# Mutations in a nanobody designed against a MazG domain protein

The target is the NTP pyrophosphohydrolase MazG putative catalytic core domain-containing protein from the Patescibacteria group.

Target sequence: MKTIQEWQKIISEATNRKFPNNVNKSQMDRVKSIKEQLEDVENSLKVEQGLLKNDDHAHQDPDHRIAALIANIFILAEMRGSKIEKELEKVLSWFQQTKV

Starting nanobody, numbered sequentially rather than by an antibody scheme: QVQLVESGGGLVQAGGSLRLSCAASGRTSSIRATGWFRQAPGKEREIVGAIKRGTGRTYYADSVRGRVTISRDYAQNTVYLQMNSLKPEDTAVYYCAAMLPGAGGGSDDQDYYEYWGQGTQVTVSS

The predicted pose of the binder on its target:
Amino acid sequence: MKTIQEWQKIISEATNRKFPNNVNKSQMDRVKSIKEQLEDVENSLKVEQGLLKNDDHAHQDPDHRIAALIANIFILAEMRGSKIEKELEKVLSWFQQTKV
Amino acid sequence: QVQLVESGGGLVQAGGSLRLSCAASGRTSSIRATGWFRQAPGKEREIVGAIKRGTGRTYYADSVRGRVTISRDYAQNTVYLQMNSLKPEDTAVYYCAAMLPGAGGGSDDQDYYEYWGQGTQVTVSS
């Protein structure tokens, strides 16, 4: 099983191999891509719920769209050198009522 | 694999209209977005606009805003570019291109389009 940091590097490296000019894009370019992926998640859920028309061959599994969104977030994290696992541990501790 | 073929190019007088077609074949259900691009002689290729598969949401470059419309016909796997009020500066080779799901970039960025047609010439005379 891969760690989050392993996925972060693997996804970023695969993206750069497939799209070599990705190495020249800004963090804000990546934010634009993230926004579009989030829109795809929303629309896939609306289609599933009958709130949007399902156009043949355009429907995407919402779970597949969520994975694509996460991949784009990992690319941004890698560009920043972020330690996402450590940041998630902090988020988890905020939610848990640990004894002090 | 996806194959794309453009058609509908030609010579038109300034102020005129043309409709370009992009016929897709192969694994067309895997297309996330179809984009229209153009390259004038001696210039870099630039986006004209794009349409996302599914909802049909569109994007248009500022240079053509208000003068073009992108539409689709899912039954024929064809995307159209309607161009109106054509100007001599619209003279270019026009390409359609397809972006697949999970691409690492925005639909307005040609660098993330994987499949490209061969192009169709549009010439706008003054």

All structures and binding effects described here come from computed models of the complex, not from measurements.

1. The first variant carries G105E in the nanobody's CDR3, where the glycine only grazes target R30 and S33. The predicted effect is negative, so the starting sequence remains the working design. E105 lies against target F19 and forms a salt bridge with R30, but binder G104 loses its backbone hydrogen bond to that arginine. The new charge pair probably does not repay the disturbance to the loop.

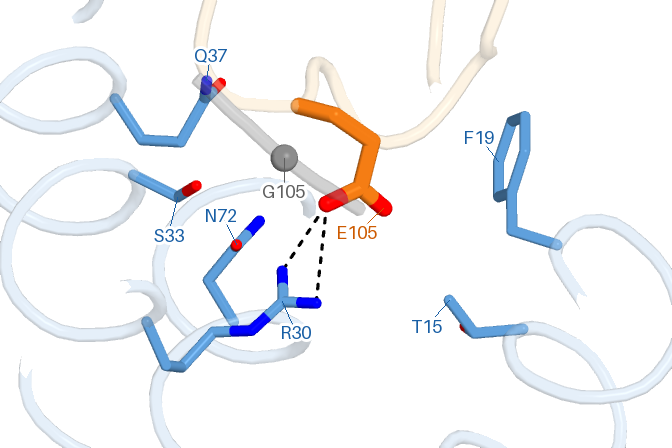
G105E beside target F19, R30 and S33, with the old residue in gray, the new one in orange and target residues in blue. Dashes in these pictures mark polar contacts in a single prediction; the discussion ignores those that don't recur across predictions.

2. G104V replaces the glycine whose backbone bonds to target R30. The predicted effect is neutral, and the mutation is not kept. V104 retains that bond, adds one to target S33 and contacts T15, F19 and I75. There seems to be room for a small nonpolar group, though the loss of packing between binder Y112 and target N22 may offset any gain.

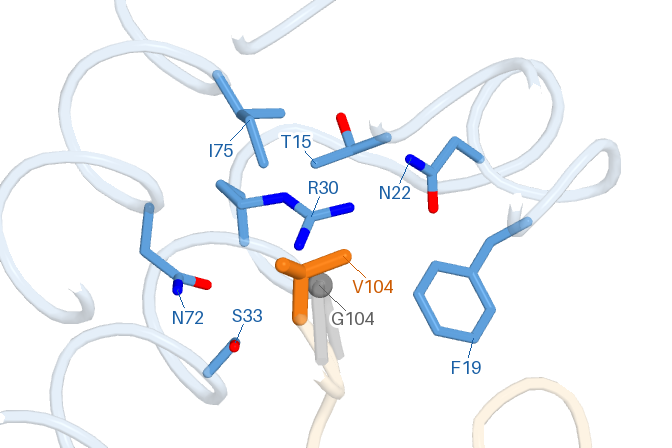
G104V among target T15, F19, R30, S33 and I75.

3. P101L, G105I and S107R are made together. P101 lightly contacts target Q60 and R65, G105 grazes R30 and S33, and S107 hydrogen-bonds to E36 through backbone and side chain. Their joint predicted effect is negative. L101 meets target R65, I105 meets S33 and R107 pairs with E36, but binder G104 and Y112 lose their hydrogen bonds to target R30. Those losses may outweigh the gains, although no single mutation can be blamed.

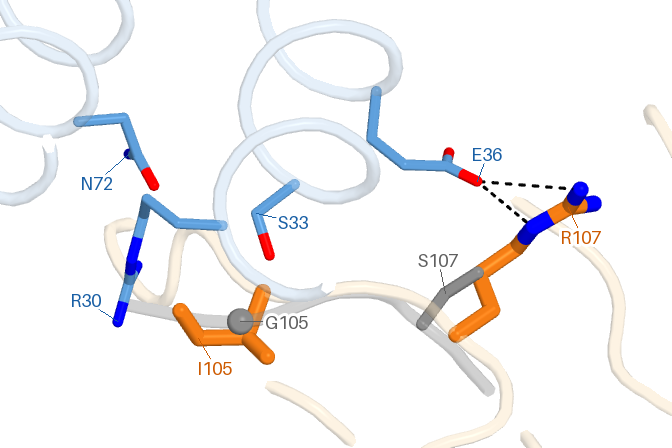
G105I and S107R with target R30, S33 and E36.

4. G102K puts lysine in place of a CDR3 glycine in marginal contact with target R65. Here the predicted effect is negative. K102 rests against target H64, while binder Y112 stops packing against target N22 and K25. A long cation may be ill suited to a spot near an arginine, and it may also shift the rest of the loop.

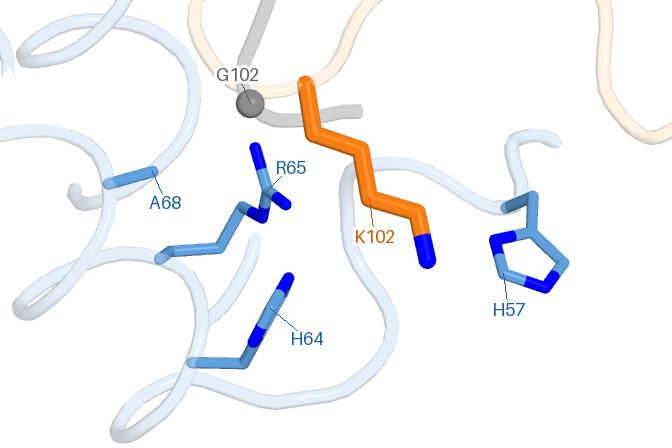
G102K near target H64, R65 and A68.

5. This variant combines S107D and Y112F. S107 hydrogen-bonds to target E36, while Y112 lies against target F19, N22 and K25 and hydrogen-bonds to N22 and R30. The pair has a negative predicted effect. F112 keeps the ring contacts but lacks the hydroxyl for those bonds, and D107 keeps its backbone bond while placing an acid beside target E36. Either change could be responsible.

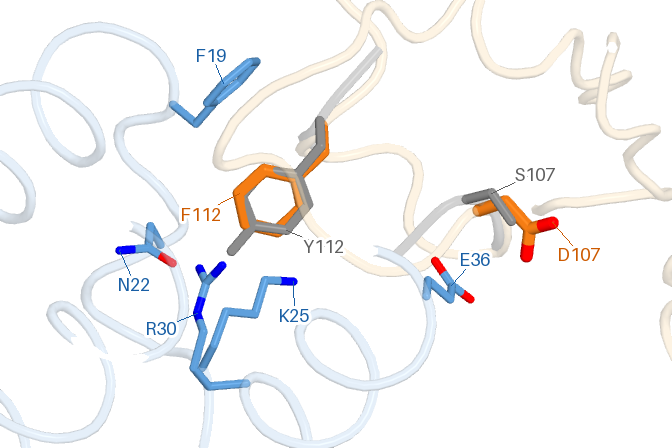
S107D and Y112F with target F19, N22, K25, R30 and E36.

6. In CDR2, R57N removes an arginine that lies along target E39 and forms a salt bridge with it. The predicted effect is negligible, and arginine stays. N57 hydrogen-bonds to the same glutamate, which suggests that a neutral polar partner serves about as well as a charged one here.

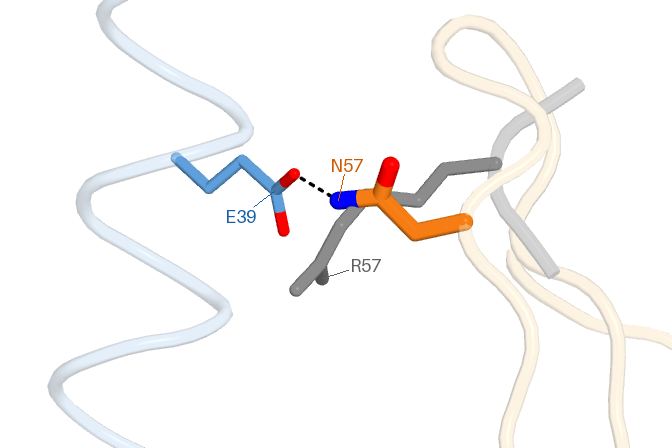
R57N opposite target E39.

7. R32Y in CDR1 accompanies A103F and G106F in CDR3. R32 forms salt bridges with target E36 and D40 but sits near R65; A103 touches target F19, and G106 brushes S33 and E36. Overall, the predicted effect is negative. Y32 bonds to target D40 and contacts H59, F103 reaches T15, A71 and I75, and F106 lies on E36. New backbone bonds form, but those from binder G104 to target R30 and from binder S107 to target E36 disappear, suggesting that the added bulk rearranges CDR3.

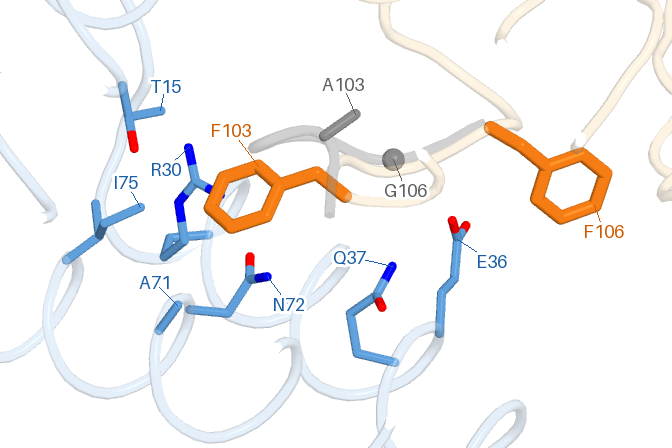
A103F and G106F with target T15, E36, A71 and I75.

8. G104K introduces lysine where the glycine backbone bonds to target R30. Its predicted effect is negative. K104 preserves that bond, adds one to target S33 and contacts T15 and I75, much as valine does. Since valine is tolerated, the likely cost is placing a long, charged side chain in a partly nonpolar site near target R30.

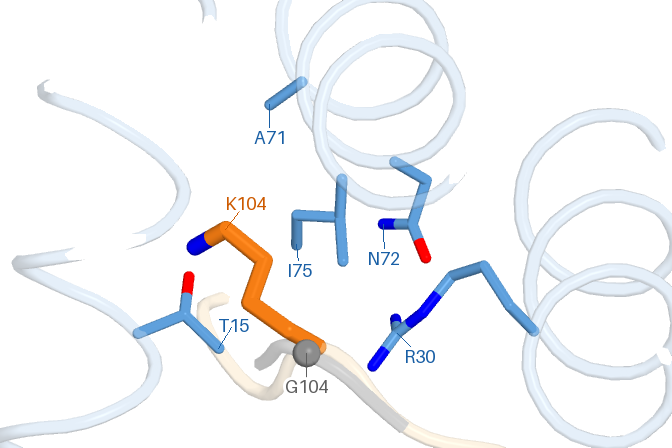
G104K among target T15, R30 and I75.

9. Y112L replaces the tyrosine that rests on target F19, N22 and K25 and hydrogen-bonds to N22 and R30. The predicted effect is strongly negative. The complex cannot be modelled reliably, so no new contacts can be assigned. Leucine lacks both the flat ring and the hydroxyl, and their loss plausibly removes an anchor for CDR3.

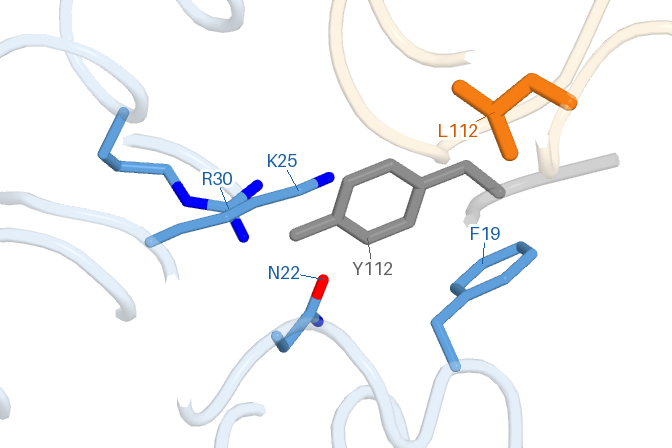
Y112L with target F19, N22, K25 and R30.

10. G105P substitutes proline for the glycine that skims target R30 and S33. A large negative effect is predicted, and the nanobody's placement on the target becomes too uncertain to interpret. Proline restricts the backbone and has no amide hydrogen, so it may prevent a loop shape that glycine allows.

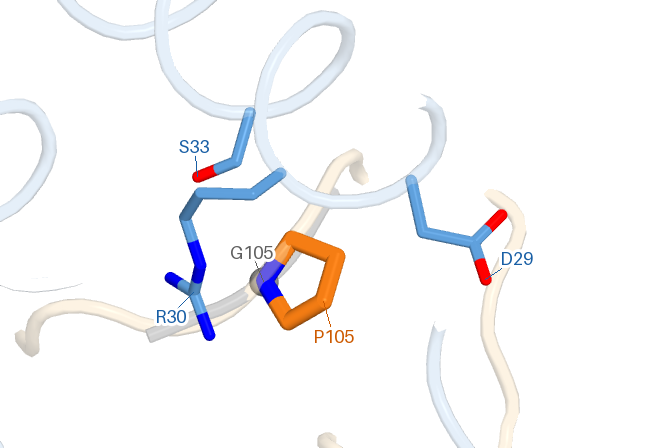
G105P near target D29, R30 and S33.

11. R32Y is made alone, replacing the arginine that pairs with target E36 and D40 close to target R65. The predicted effect is positive, and this variant becomes the working design. Y32 rests against target D40 and hydrogen-bonds to it. Binder T55 gains contact with target L52, and binder A103 a backbone bond to target N72. The salt bridge from binder K52 to target E39 and the bond from binder Y112 to target R30 are lost. Tyrosine probably helps by engaging the acid without repelling target R65, and the result points to one or both phenylalanines as the liability in variant 7.

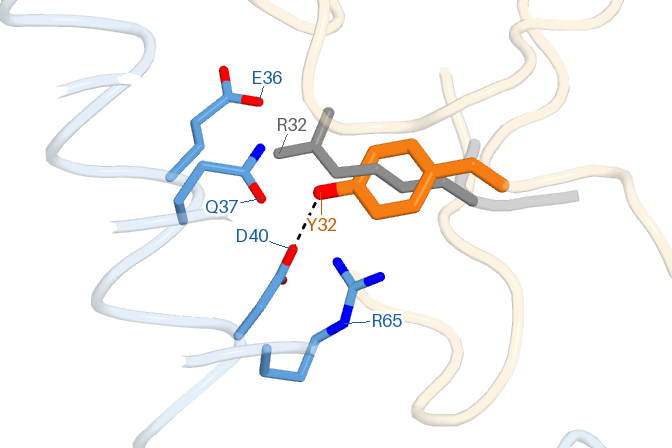
R32Y with target E36, D40 and R65.

12. Y32D, G105F and S107T alter the tyrosine on target D40, the glycine near target R30 and S33, and the serine bonded to target E36. The combined predicted effect is negative. D32 trades target D40 for a salt bridge with R65, F105 contacts T15, F19 and R30, and T107 keeps the bonds to E36. Binder K52 now lies near the like charge of target R65, and binder R53 loses a salt bridge with target D56. These shifts may contribute, but the mutations' effects cannot be separated.

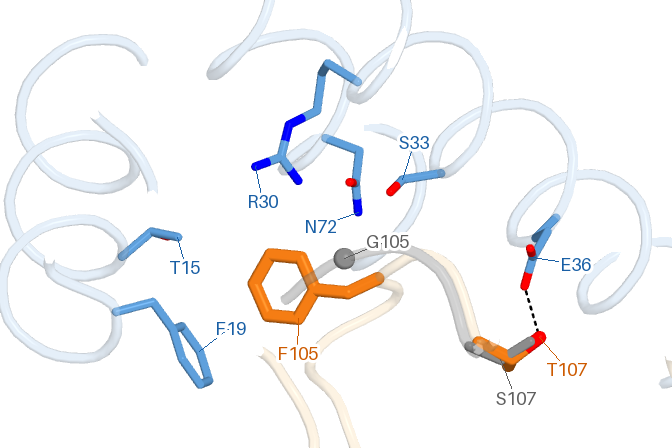
G105F and S107T with target T15, F19, R30 and E36.

13. G105Y exchanges the glycine in light contact with target R30 and S33 for tyrosine. The models predict a negative effect. Y105 makes only a backbone bond to target S33, while binder G104 loses its bond to target R30 and binder Y32 its packing against target D40. With glutamate, proline and tyrosine each unfavorable alone, this position appears to need glycine's small size or flexibility.

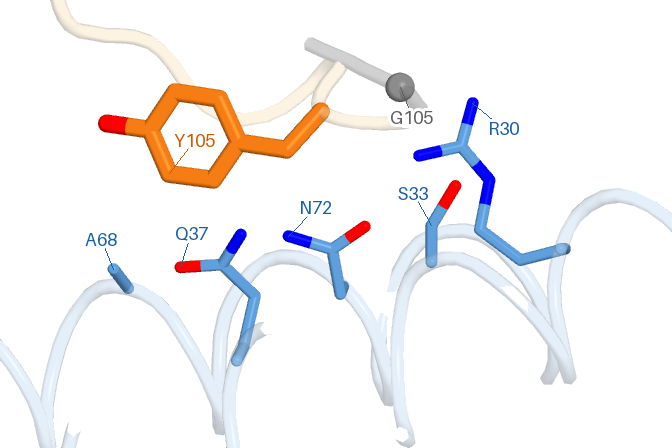
G105Y near target R30, S33 and Q37.

14. P101G, S107V and D108S all fall in CDR3. P101 now grazes target K18, S107 hydrogen-bonds to target E36, and D108 pairs with target K32 while lying close to E36. The predicted effect is positive, and all three enter the working design. G101 has no persistent target contact, V107 keeps only the backbone bond to target E36, and S108 just reaches target K32. Added contacts do not explain the gain. Less repulsion from target E36 or a freer loop might, but neither is tested alone.

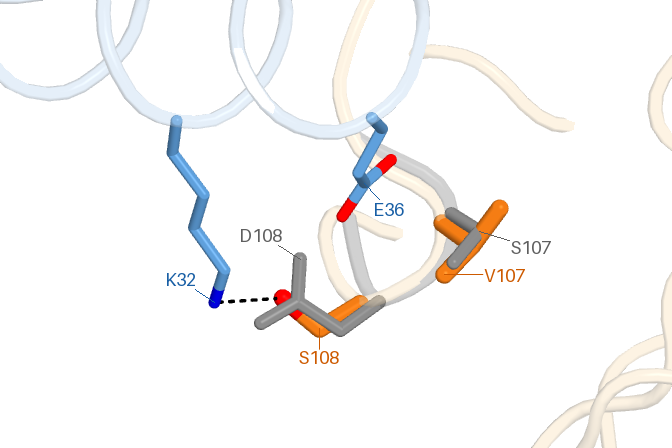
S107V and D108S beside target K32 and E36.

15. Y32K is paired with G54Y in CDR2. Y32 holds target D40, and G54 lies loosely against target N54, D55, D56, A58 and Q60. Together they have a strongly negative predicted effect. The new lysine forms salt bridges with target E36 and D40, and Y54 contacts target A58 and bonds to Q60. However, binder T55, R57 and Y74 lose their packing against target L52, E39 and D56, respectively. The ring may displace CDR2, or restoring a positive charge at position 32 may be costly.

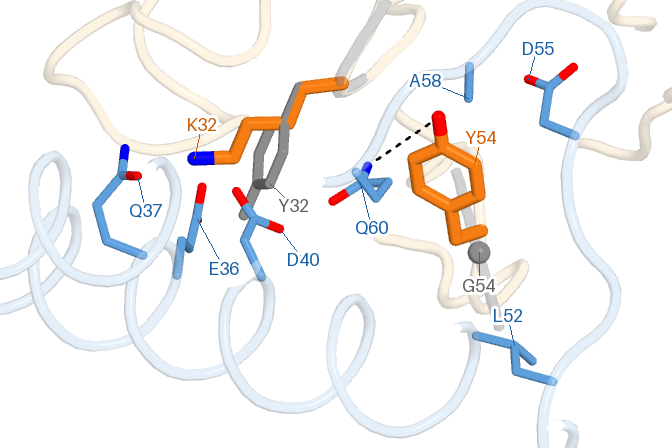
Y32K and G54Y with target E36, D40, A58 and Q60, the old binder superimposed on the new pose.

16. T55V and G106S change a CDR2 threonine resting on target L52 and a CDR3 glycine that brushes target S33 and E36. A positive effect is predicted, and both join the working design. V55 contacts target N43 as well as L52, S106 lies against target K32 and hydrogen-bonds to E36, and binder R53 gains contact with target A58. Valine plausibly suits the neighboring leucine, and a small hydroxyl the glutamate, though the share of each is unknown.

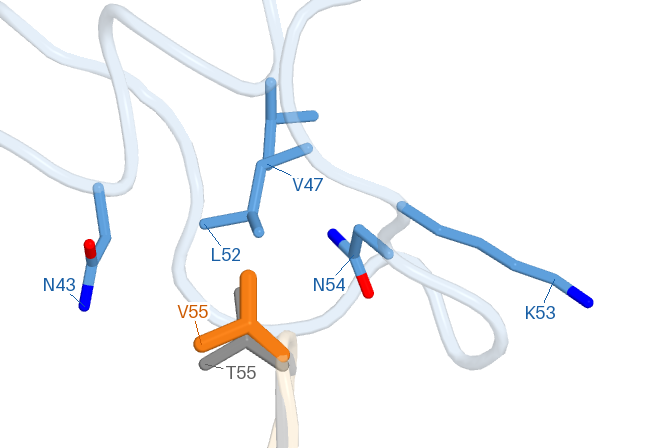
T55V among target N43, V47 and L52.

17. A103S and G105L are introduced together. A103 now touches target A68 and makes a backbone bond to N72, while G105 skims target R30, S33 and E36. The predicted effect is negative by a wide margin. S103 keeps the backbone bond but loses target A68, and L105 reaches target F19. Binder G102 and G104 lose their backbone bonds to target Q37 and R30 as others form nearby, and binder Y32 no longer packs against target D40. A distorted loop is a likely cause, to which either mutation could contribute.

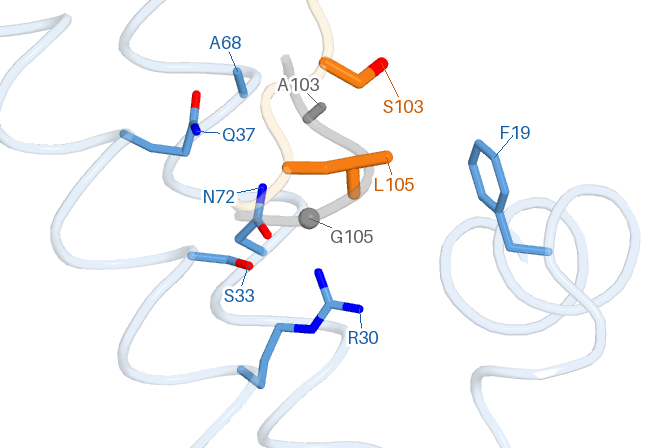
A103S and G105L with target F19, R30, Q37, A68 and N72.

18. S29E replaces a CDR1 serine in faint contact with target H59. The predicted effect is neutral, leaving the working design unchanged. E29 finds no lasting partner, and binder I31 and Y32 lose their contacts with target H59. This edge of the interface seems to contribute little.

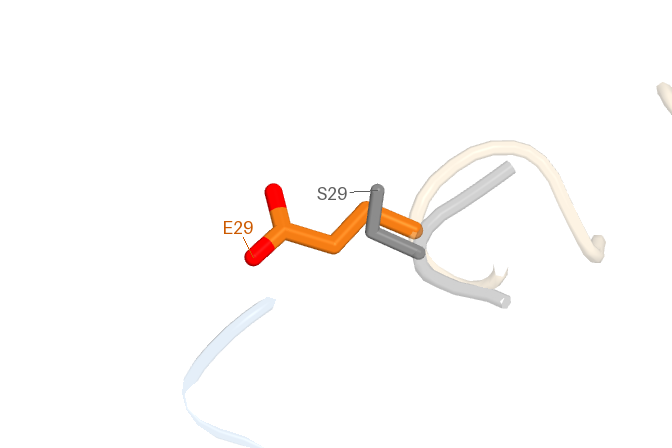
S29E, with no target residue close enough to be drawn.

19. G54H replaces the CDR2 glycine whose backbone now bonds to target D56. Essentially no effect is predicted, and the mutation is not adopted. H54 gives up that bond for contacts with target S44 and Q60, while binder I31 and Y32 again part from target H59. The gains and losses may roughly cancel.

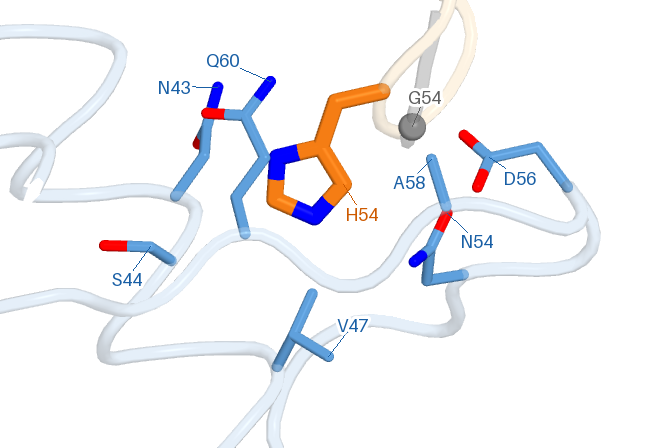
G54H near target S44, D56 and Q60.

The best design overall is variant 16, which carries R32Y, T55V, P101G, G106S, S107V and D108S. Its predicted binding is far better than that of the starting nanobody, and its interface is modelled with confidence.

Final sequence: QVQLVESGGGLVQAGGSLRLSCAASGRTSSIYATGWFRQAPGKEREIVGAIKRGVGRTYYADSVRGRVTISRDYAQNTVYLQMNSLKPEDTAVYYCAAMLGGAGGSVSDQDYYEYWGQGTQVTVSS

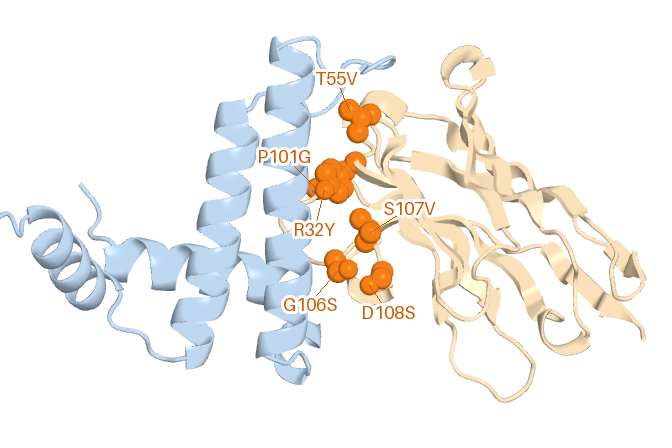
The whole final complex, with the target in pale blue, the binder in pale orange and side chains that differ from the start as orange spheres.

The predictions favor a binder whose CDR3 is small at positions 102 to 105, letting the backbones of G102, A103 and G104 bond to target Q37, N72 and R30. Every variant that replaces G105 fares worse, despite new contacts. Position 104 tolerates valine, but lysine is unfavorable there and at 102, as is the pair of phenylalanines at 103 and 106. Position 112 is best left as tyrosine against target F19, N22 and K25, with leucine especially damaging. Around it, binder D109 and D111 pair with target K25, and binder E114 with target K18, although these acids are not varied.

Facing the target's acidic E36, E39 and D40, the models favor mostly uncharged side chains over added salt bridges, while binder K52 and R57 keep their pairings with target D40 and E39. Tyrosine at binder position 32 has the clearest support, and charged residues there appear only in poorer designs. Serine at 106 and 108, valine at 107, glycine at 101 and valine at 55, beside target L52, are supported only in combination. Acids next to target E36 and bases near target R65 are probably best avoided, as is bulk that gains contacts at the expense of the CDR3 backbone's fit.